The target was the flagellar protein FliT from Brevibacillus massiliensis.

Target sequence: MMETALEPLLERLLALTLDLEKCVNDPQEEPEEWVKIFEERQGVMDSISSMLANGEVLSEPLKHKYVEKAYHCDQKILPVLNRRKEELAAKIGQLNRRKTANLQYHGYGNFASYGAFFDQKN

Starting nanobody (VHH), numbered sequentially along the chain: EVQLVESGGGLVQPGGSLRLSCAASGRINSFFAMGWYRQAPGKGRELVAGIQVIIDKTGYADSVKGRFTISRDNAKNTLYLQMNSLRPEDTAVYYCAFSRNMNNPDLFGGDAYWGQGTLVTVSS

This is the structural model for those sequences.
Amino acid sequence: MMETALEPLLERLLALTLDLEKCVNDPQEEPEEWVKIFEERQGVMDSISSMLANGEVLSEPLKHKYVEKAYHCDQKILPVLNRRKEELAAKIGQLNRRKTANLQYHGYGNFASYGAFFDQKN
Amino acid sequence: EVQLVESGGGLVQPGGSLRLSCAASGRINSFFAMGWYRQAPGKGRELVAGIQVIIDKTGYADSVKGRFTISRDNAKNTLYLQMNSLRPEDTAVYYCAFSRNMNNPDLFGGDAYWGQGTLVTVSS
């Protein structure tokens, strides 16, 4: 009962993350499509976080089934973004003219190393 | 909305210790990543120490490994950084950041919440 409302959001989180991976690996897709999927995922993450802040529990089975899978999928996205960072910076500059997201210049080099910071062998 | 307030910075001699605190106005157990960043004058912001809740790991920059320890107290909604054996190159403004995003990079302006910063100066 308590996990019913959380599980649909977790399922959507994973689905959107898989869609994002597909989009960033498709050379025909424009970065604007990545940003749309990312923004939708942020909305889902906000909903999940609100439920956790209100006392909902992210059980280990649900974390393993959805969140860990989404996290590892996200780690595959980071190298693609690093390779295309010049193109992304140009597109982000145009999108920032519309004030849709606070896309910062800082940290370009950081997201390439982010996963390694936590991913210890064994 | 969560607000973060850092404290514990100050002037300290090389070899000294400081403990930074980051008090959150809300429950920190709703975040998937949390960490301490620092920015020295004229340099970019760098991740110093972090907790990745999703994979249950802590991590440290090579430059601080063995000297700094990150920890948290969920009951007090506070993140800590114990800094030992401080060096002049540790001089920086230290920021805490919490993220509801899984990856915690500052990509697309994610769901990161940042404190105002606390200055640490290590000087003889």

All structures and all differences in binding described here were predicted by computation, and none was measured.

## Round 1: Positions 50, 100 and 109

Three binder residues changed together: Gly50 to Lys in CDR2, and Arg100 to Tyr and Gly109 to Ile in CDR3. Arg100 had rested against target Ser49, while both glycines only grazed FliT. With these changes in place, the target was predicted to be engaged far worse than by the starting design, which remained the reference. No reliable model of the complex emerged, so contacts could not explain the loss.

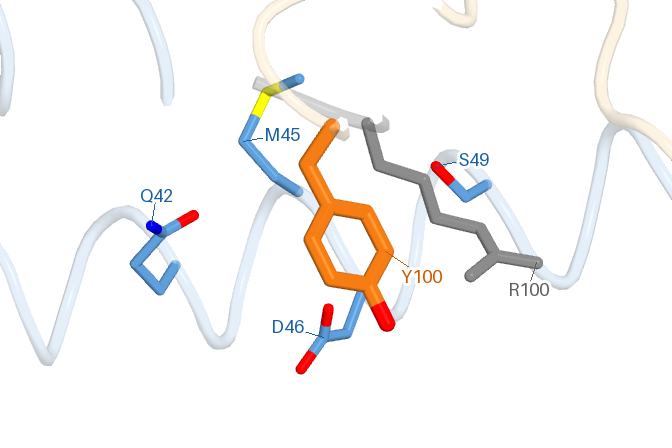
Arg100 to Tyr, overlaid on the earlier pose near target Gln42, Met45, Asp46 and Ser49, with the old side chain gray, the new one orange and target residues blue. Throughout, dashed lines are the polar contacts of just the one model drawn; the text counts only contacts that most of the models share.

## Round 2: Position 54

In CDR2, Ile54 was changed to Trp. The isoleucine had touched target Val67, Glu68 and Tyr71. On this prediction, the change would make binding stronger, and the variant became the reference.

The binder shifted, and Trp54 met target Met45, Ile48, Ser49, Leu52, Leu58 and Val67. The broad indole probably covered this mostly hydrophobic patch more fully than isoleucine could. Hydrogen bonds also appeared between binder Gln52 and target Tyr71, and between the binder's Arg100 backbone and target Gln42.

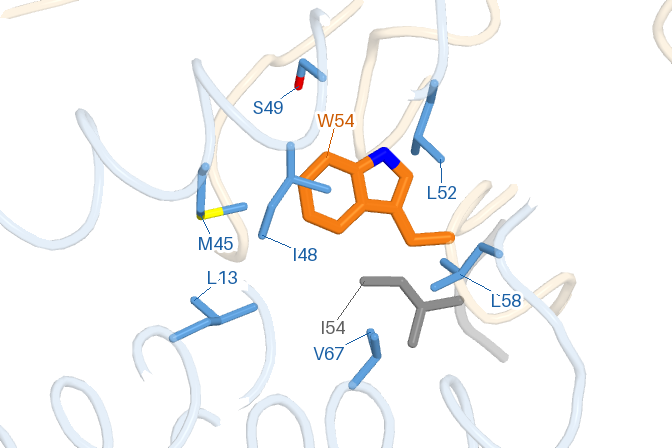
Ile54 to Trp, with target Met45, Ile48, Ser49, Leu52, Leu58 and Val67.

## Round 3: Position 33

Ala33 in CDR1, which only brushed target Tyr114, was changed to Arg. The computed consequence for complex formation was a loss, and alanine was kept.

Arg33 lay against that tyrosine and hydrogen-bonded to it, but binder Gln52, Arg100 and Asn103 lost their hydrogen bonds to target Tyr71, Gln42 and Asp74, respectively. The new contact apparently cost more elsewhere than it supplied.

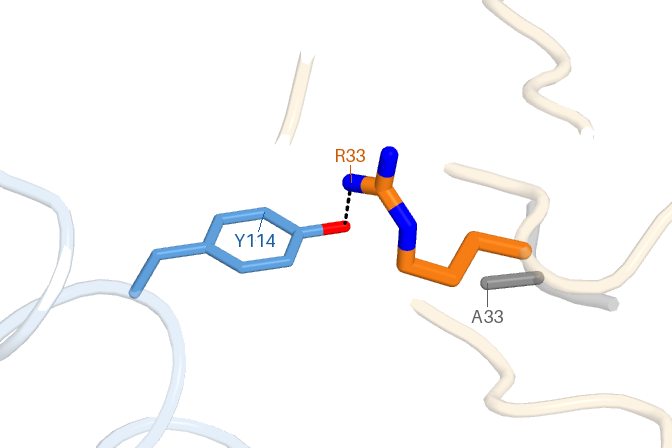
Ala33 to Arg, beside target Tyr114.

## Round 4: Position 111

Asp111 in CDR3, which had no consistent partner on the target, was changed to Tyr. With tyrosine in place, predicted engagement was better than for the reference, and the change was carried forward.

Tyr111 settled against target Phe38 and Gln42, presumably adding useful buried surface. Removing a negative charge may also have helped, since the aspartate had lain near target Asp46 in the starting design.

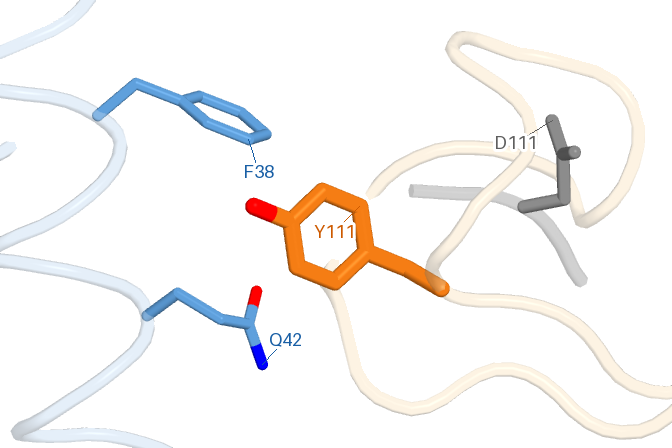
Asp111 to Tyr near target Phe38 and Gln42, with the old binder overlaid on the new pose.

## Round 5: Positions 32 and 107

Phe32 to Val in CDR1 was paired with Leu107 to Phe in CDR3. Phe32 had touched target Met45 and Tyr71, and Leu107 target Phe111. Together the changes were predicted to strengthen binding, and both entered the reference.

In a shifted complex, Val32 kept the same partners and added a backbone hydrogen bond to target Tyr71, which lost its bond to binder Gln52. Phe107 lay against target Leu81, Asn82 and Lys85, and binder Ile55 reached target Lys63. Either change could have supplied the gain.

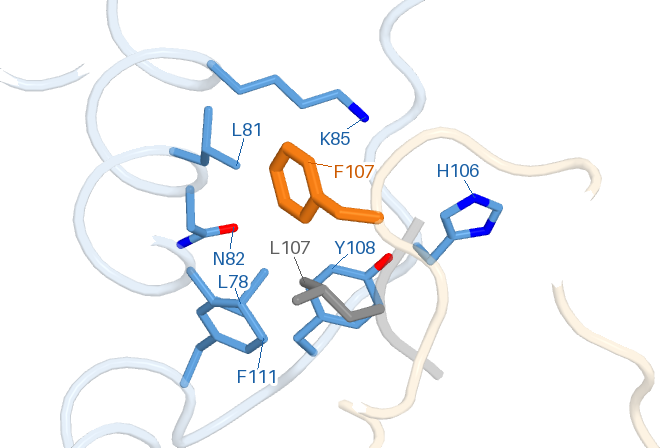
Leu107 to Phe, with target Leu81, Asn82, Lys85 and Phe111.

## Round 6: Positions 59 and 106

The changes were Gly59 to Met in CDR2 and Asp106 to Tyr in CDR3. The glycine had skimmed target Phe117 and Phe118, and the aspartate target His106 and Tyr108. The predicted consequence was a large loss, and neither was kept.

Neither larger side chain found a lasting partner. The binder moved, separating its Val32 from target Met45 and its Phe108 from target Val35 and Phe38, which suggested that the added bulk disturbed existing hydrophobic contacts.

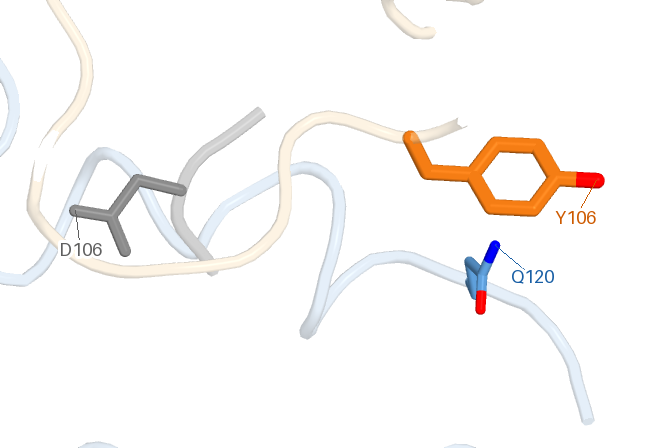
Asp106 to Tyr near target Gln120, with the old binder overlaid on the new pose.

## Round 7: Positions 54 and 107

Trp54 to Met was combined with Phe107 to Asn in the binder. The tryptophan had covered the target patch around Leu52, and the phenylalanine had touched target Leu81, Asn82 and Lys85. With this pair in place, modelled engagement was worse, and the reference stood.

Met54 touched only target Leu52 and Tyr71, and Asn107 lay by target His106. As the binder shifted, its Ile55 left target Lys63 and Val67. Reduced hydrophobic coverage was a plausible cause, though the two changes were not separated.

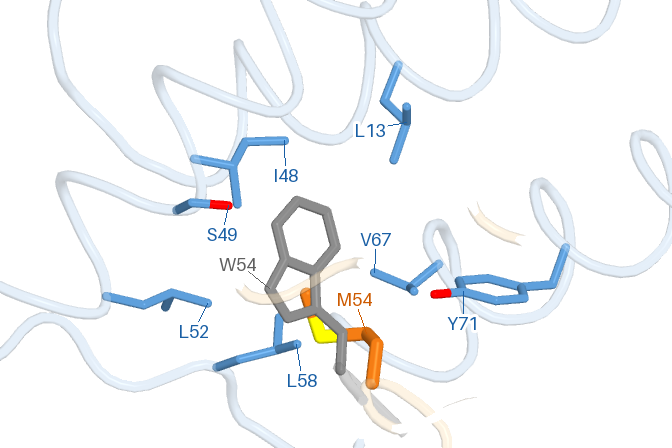
Trp54 to Met, with target Ile48, Ser49, Leu52, Leu58, Val67 and Tyr71.

## Round 8: Position 100

Arg100 in CDR3 was changed to His. The arginine had formed a salt bridge with target Asp46 and a backbone hydrogen bond to target Gln42. On this prediction, histidine would make binding much weaker, so arginine stayed.

The backbone bond survived a shift of the binder, but the salt bridge did not. Histidine, shorter and mostly uncharged at neutral pH, probably could not replace arginine opposite the carboxylate.

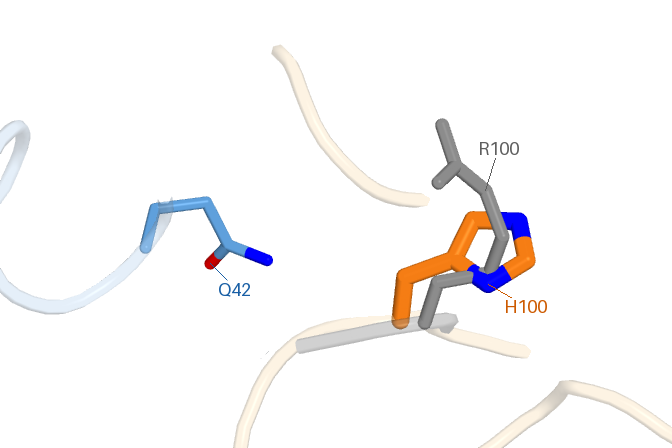
Arg100 to His near target Gln42, with the old binder overlaid on the new pose.

## Round 9: Positions 30, 50 and 101

Each CDR received a change: Ser30 to Gln, Gly50 to Asp and Asn101 to Val. The first two residues had made only glancing contact, whereas Asn101 had touched target Phe38 and hydrogen-bonded to target Arg41. For complex formation, the computed result was a large loss, and all three were discarded. The variant could not be placed reliably on FliT, leaving the cause unresolved.

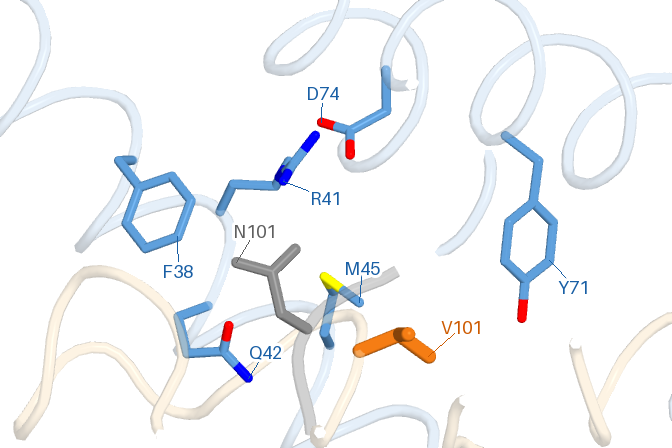
Asn101 to Val, overlaid on the earlier pose near target Phe38, Arg41, Gln42 and Met45.

## Round 10: Positions 52 and 100

Gln52 to Asn in CDR2 accompanied Arg100 to His. Gln52 had touched target Tyr71 and Phe118 and hydrogen-bonded to target Gln75, while Arg100 had paired with target Asp46. With both changes in place, the target was predicted to be engaged far worse than by the reference, which was retained.

The shorter Asn52 only grazed target Tyr71, and the salt bridge was again absent. Because His100 alone had produced a large loss, the contribution of Asn52 was uncertain.

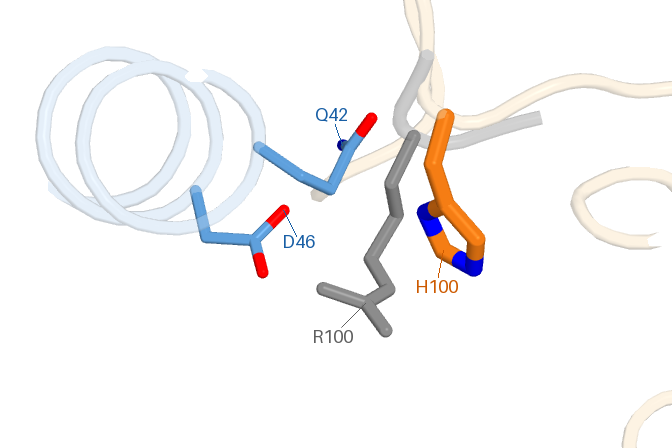
Arg100 to His, with target Gln42 and Asp46.

## Round 11: Position 105

Pro105 in CDR3, which had leaned on target Tyr108, was changed to His. Binding was predicted to become much weaker, and proline was kept.

The model gave no dependable arrangement from which to read contacts. Proline restricts the backbone and may have helped to shape the loop, but this remained conjecture.

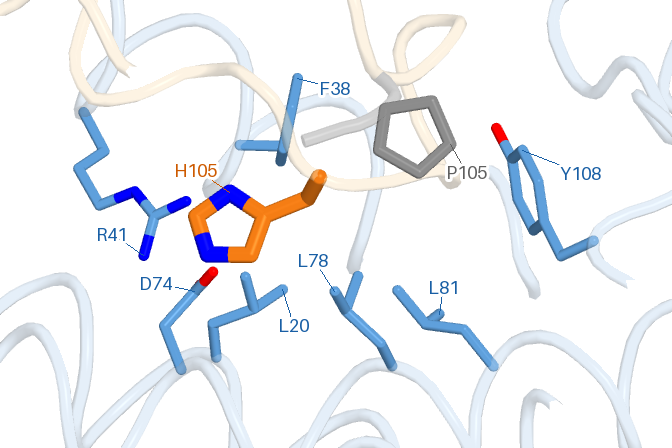
Pro105 to His, overlaid on the earlier pose near target Phe38, Leu78, Leu81 and Tyr108.

## Round 12: Positions 54 and 106

The binder received Trp54 to Leu and Asp106 to Asn. Trp54 had spanned the target patch from Met45 to Val67, while Asp106 had brushed target His106 and Tyr108. The expected consequence for the complex was a large loss, and the reference was unchanged.

Leu54 retained only target Leu58 and Val67, Asn106 made marginal contact, and binder Met102 lost target Leu13. The smaller side chain at position 54 seemed the likelier cause, although this round did not isolate it.

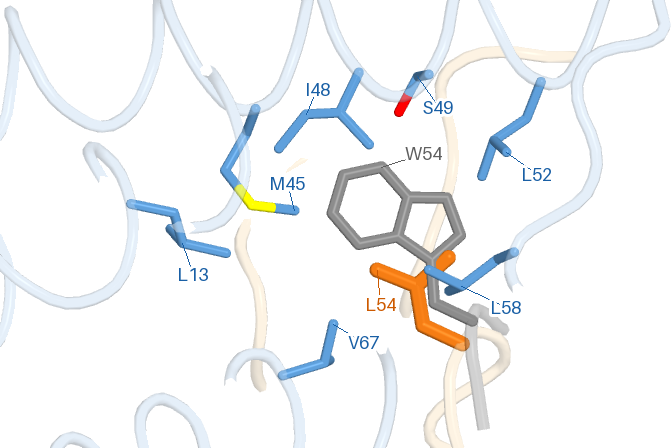
Trp54 to Leu, with target Met45, Ile48, Leu52, Leu58 and Val67.

## Round 13: Positions 52, 102 and 108

Gln52 to Asn was joined by two CDR3 changes, Met102 to Leu and Phe108 to Lys. On the target, the glutamine had contacted Tyr71, Gln75 and Phe118; the methionine Leu13, Arg41, Met45, Ala70, Tyr71 and Asp74; and the phenylalanine Val35 and Phe38. With all three changes in place, computed engagement was worse than for the reference, and the variant was set aside.

Leu102 kept most of methionine's partners, but Asn52 retained only target Phe118, and Lys108 found no stable contact. The lost aromatic contact or the lost hydrogen bond to target Gln75 could have been responsible.

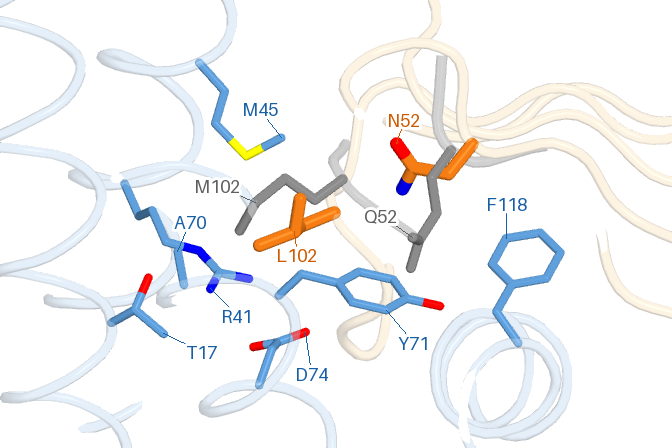
Met102 to Leu and Gln52 to Asn, with target Met45, Ala70, Tyr71, Asp74 and Phe118.

## Round 14: Positions 54 and 55

Two CDR2 neighbours changed, Trp54 to Tyr and Ile55 to Val. Trp54 had occupied its hydrophobic patch, and Ile55 had touched target Lys63, Val67, Glu68 and Tyr71. On this prediction, the pair would weaken binding greatly, and neither was adopted.

In the repositioned binder, Tyr54 touched only target Val67, and Val55 only target Glu68. Both replacements were smaller, so preserving aromatic and branched character was apparently not enough to preserve the fit.

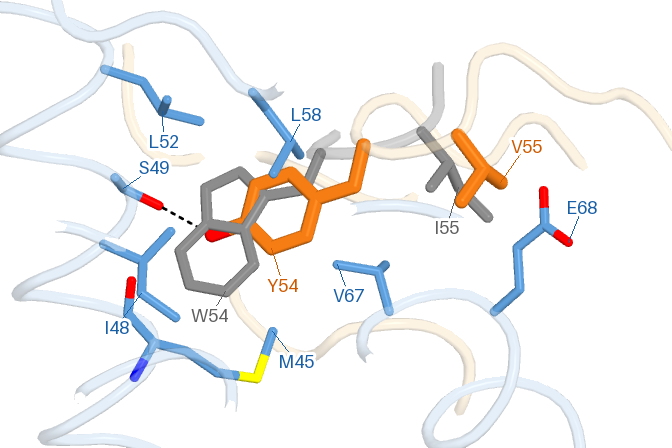
Trp54 to Tyr and Ile55 to Val, with target Met45, Leu52, Leu58, Val67 and Glu68.

## Round 15: Positions 101, 102 and 107

CDR3 received Asn101 to Thr, Met102 to Leu and Phe107 to Gly. Asn101 had hydrogen-bonded to target Arg41, Met102 had lain against target Met45, Tyr71 and their neighbours, and Phe107 had touched target Leu81, Asn82 and Lys85. The predicted consequence for complex formation was a gain, and all three passed into the reference.

Leu102 contacted target Arg41, Met45, Ala70, Tyr71 and Asp74, while Thr101 and Gly107 hardly reached FliT. These sparser contacts did not explain the gain. The loop may have sat more comfortably as the binder shifted, but no single change could be credited.

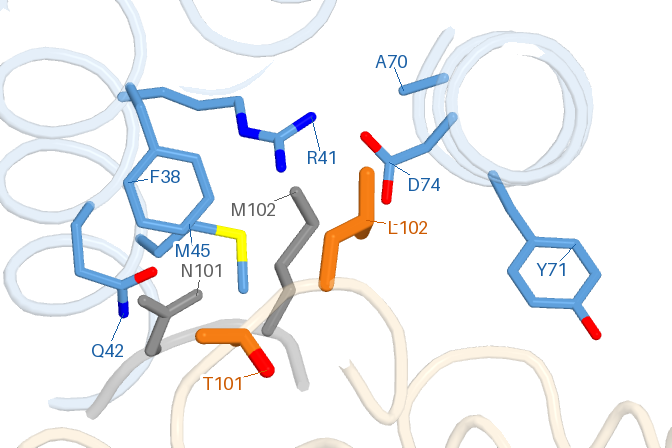
Met102 to Leu and Asn101 to Thr, with target Phe38, Arg41, Met45, Tyr71 and Asp74.

## Round 16: Position 54

Binder Trp54 was changed to Leu, this time alone. It had touched target Met45, Ile48, Ser49, Leu52, Leu58 and Val67. With leucine in place, the target was predicted to be engaged far worse than by the reference, and tryptophan stayed.

Leu54 kept only target Leu52 and Leu58 from that patch. A new backbone hydrogen bond to target Lys63 and new contacts from binder Asn29 and Phe31 did not compensate. This isolated change supported the inference that the site favored the breadth of an indole.

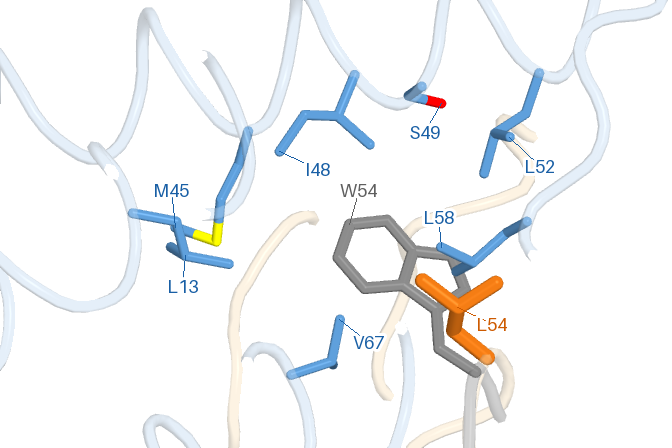
Trp54 to Leu, with target Met45, Ile48, Ser49, Leu52, Leu58 and Val67.

## Round 17: Position 102

Leu102 in CDR3 was changed to Lys. The leucine had nestled among target Arg41, Met45, Ala70, Tyr71 and Asp74. On this prediction, lysine would make binding much weaker, and leucine was retained.

Lys102 still touched target Met45 and Tyr71 and formed a salt bridge with target Asp74, but it also came close to target Arg41. Repulsion between like charges, with the cost of stripping water from an ammonium group, probably outweighed the bridge.

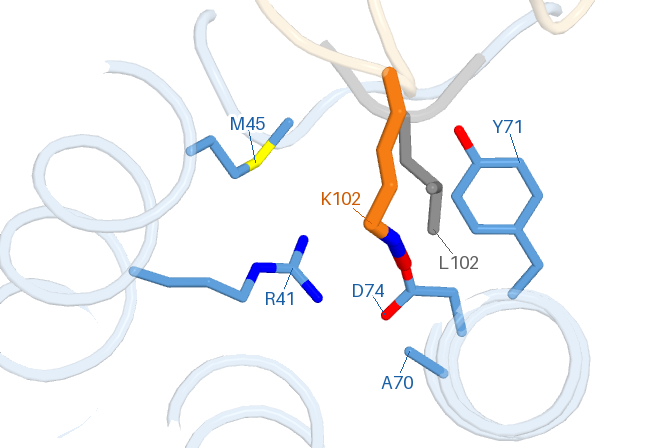
Leu102 to Lys near target Arg41, Met45, Tyr71 and Asp74, with the old binder overlaid on the new pose.

## The resulting design and what FliT favored

The best design was that of round 15. It carried Phe32 to Val, Ile54 to Trp, Asn101 to Thr, Met102 to Leu, Leu107 to Gly and Asp111 to Tyr. Its interface was modelled with confidence, and it was predicted to bind far better than the starting nanobody.

Final sequence: EVQLVESGGGLVQPGGSLRLSCAASGRINSFVAMGWYRQAPGKGRELVAGIQVWIDKTGYADSVKGRFTISRDNAKNTLYLQMNSLRPEDTAVYYCAFSRTLNNPDGFGGYAYWGQGTLVTVSS

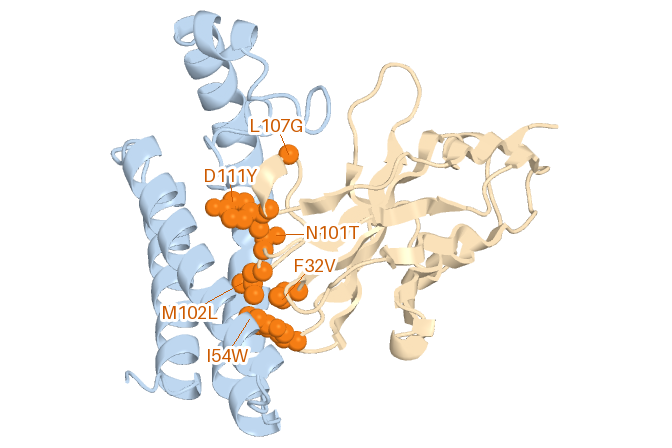
The whole final complex, with the target pale blue, the binder pale orange and the side chains that differ from the start as orange spheres.

The predictions favored broad hydrophobic contact with the FliT helices, supported by a well-placed charge. The clearest preferences, each isolated by a single change, were tryptophan at binder position 54 for the patch around target Leu52 and Val67, arginine at 100 opposite target Asp46, and tyrosine at 111 against target Phe38 and Gln42. Position 102 suited a nonpolar side chain, leucine or methionine, beside target Met45 and Tyr71, and proline was preferred to histidine at 105.

Other binder residues supported the modelled interface, although their separate contributions were not tested. Val32 touched target Met45, Gln52 and Ile55 lay against target Tyr71, Asn103 hydrogen-bonded to target Asp74, and Phe108 met target Phe38, Phe117 and Phe118. Position 107 needed no large side chain in the final loop.

The predictions argued against shrinking binder position 54, giving up the salt bridge at 100, and placing lysine at 102 or arginine at 33. They also disfavored every combination that replaced binder Gly50, Gly59 or Gly109, without isolating those positions. A new hydrogen bond or salt bridge was no assurance of a predicted gain when it displaced established contacts or brought like charges together.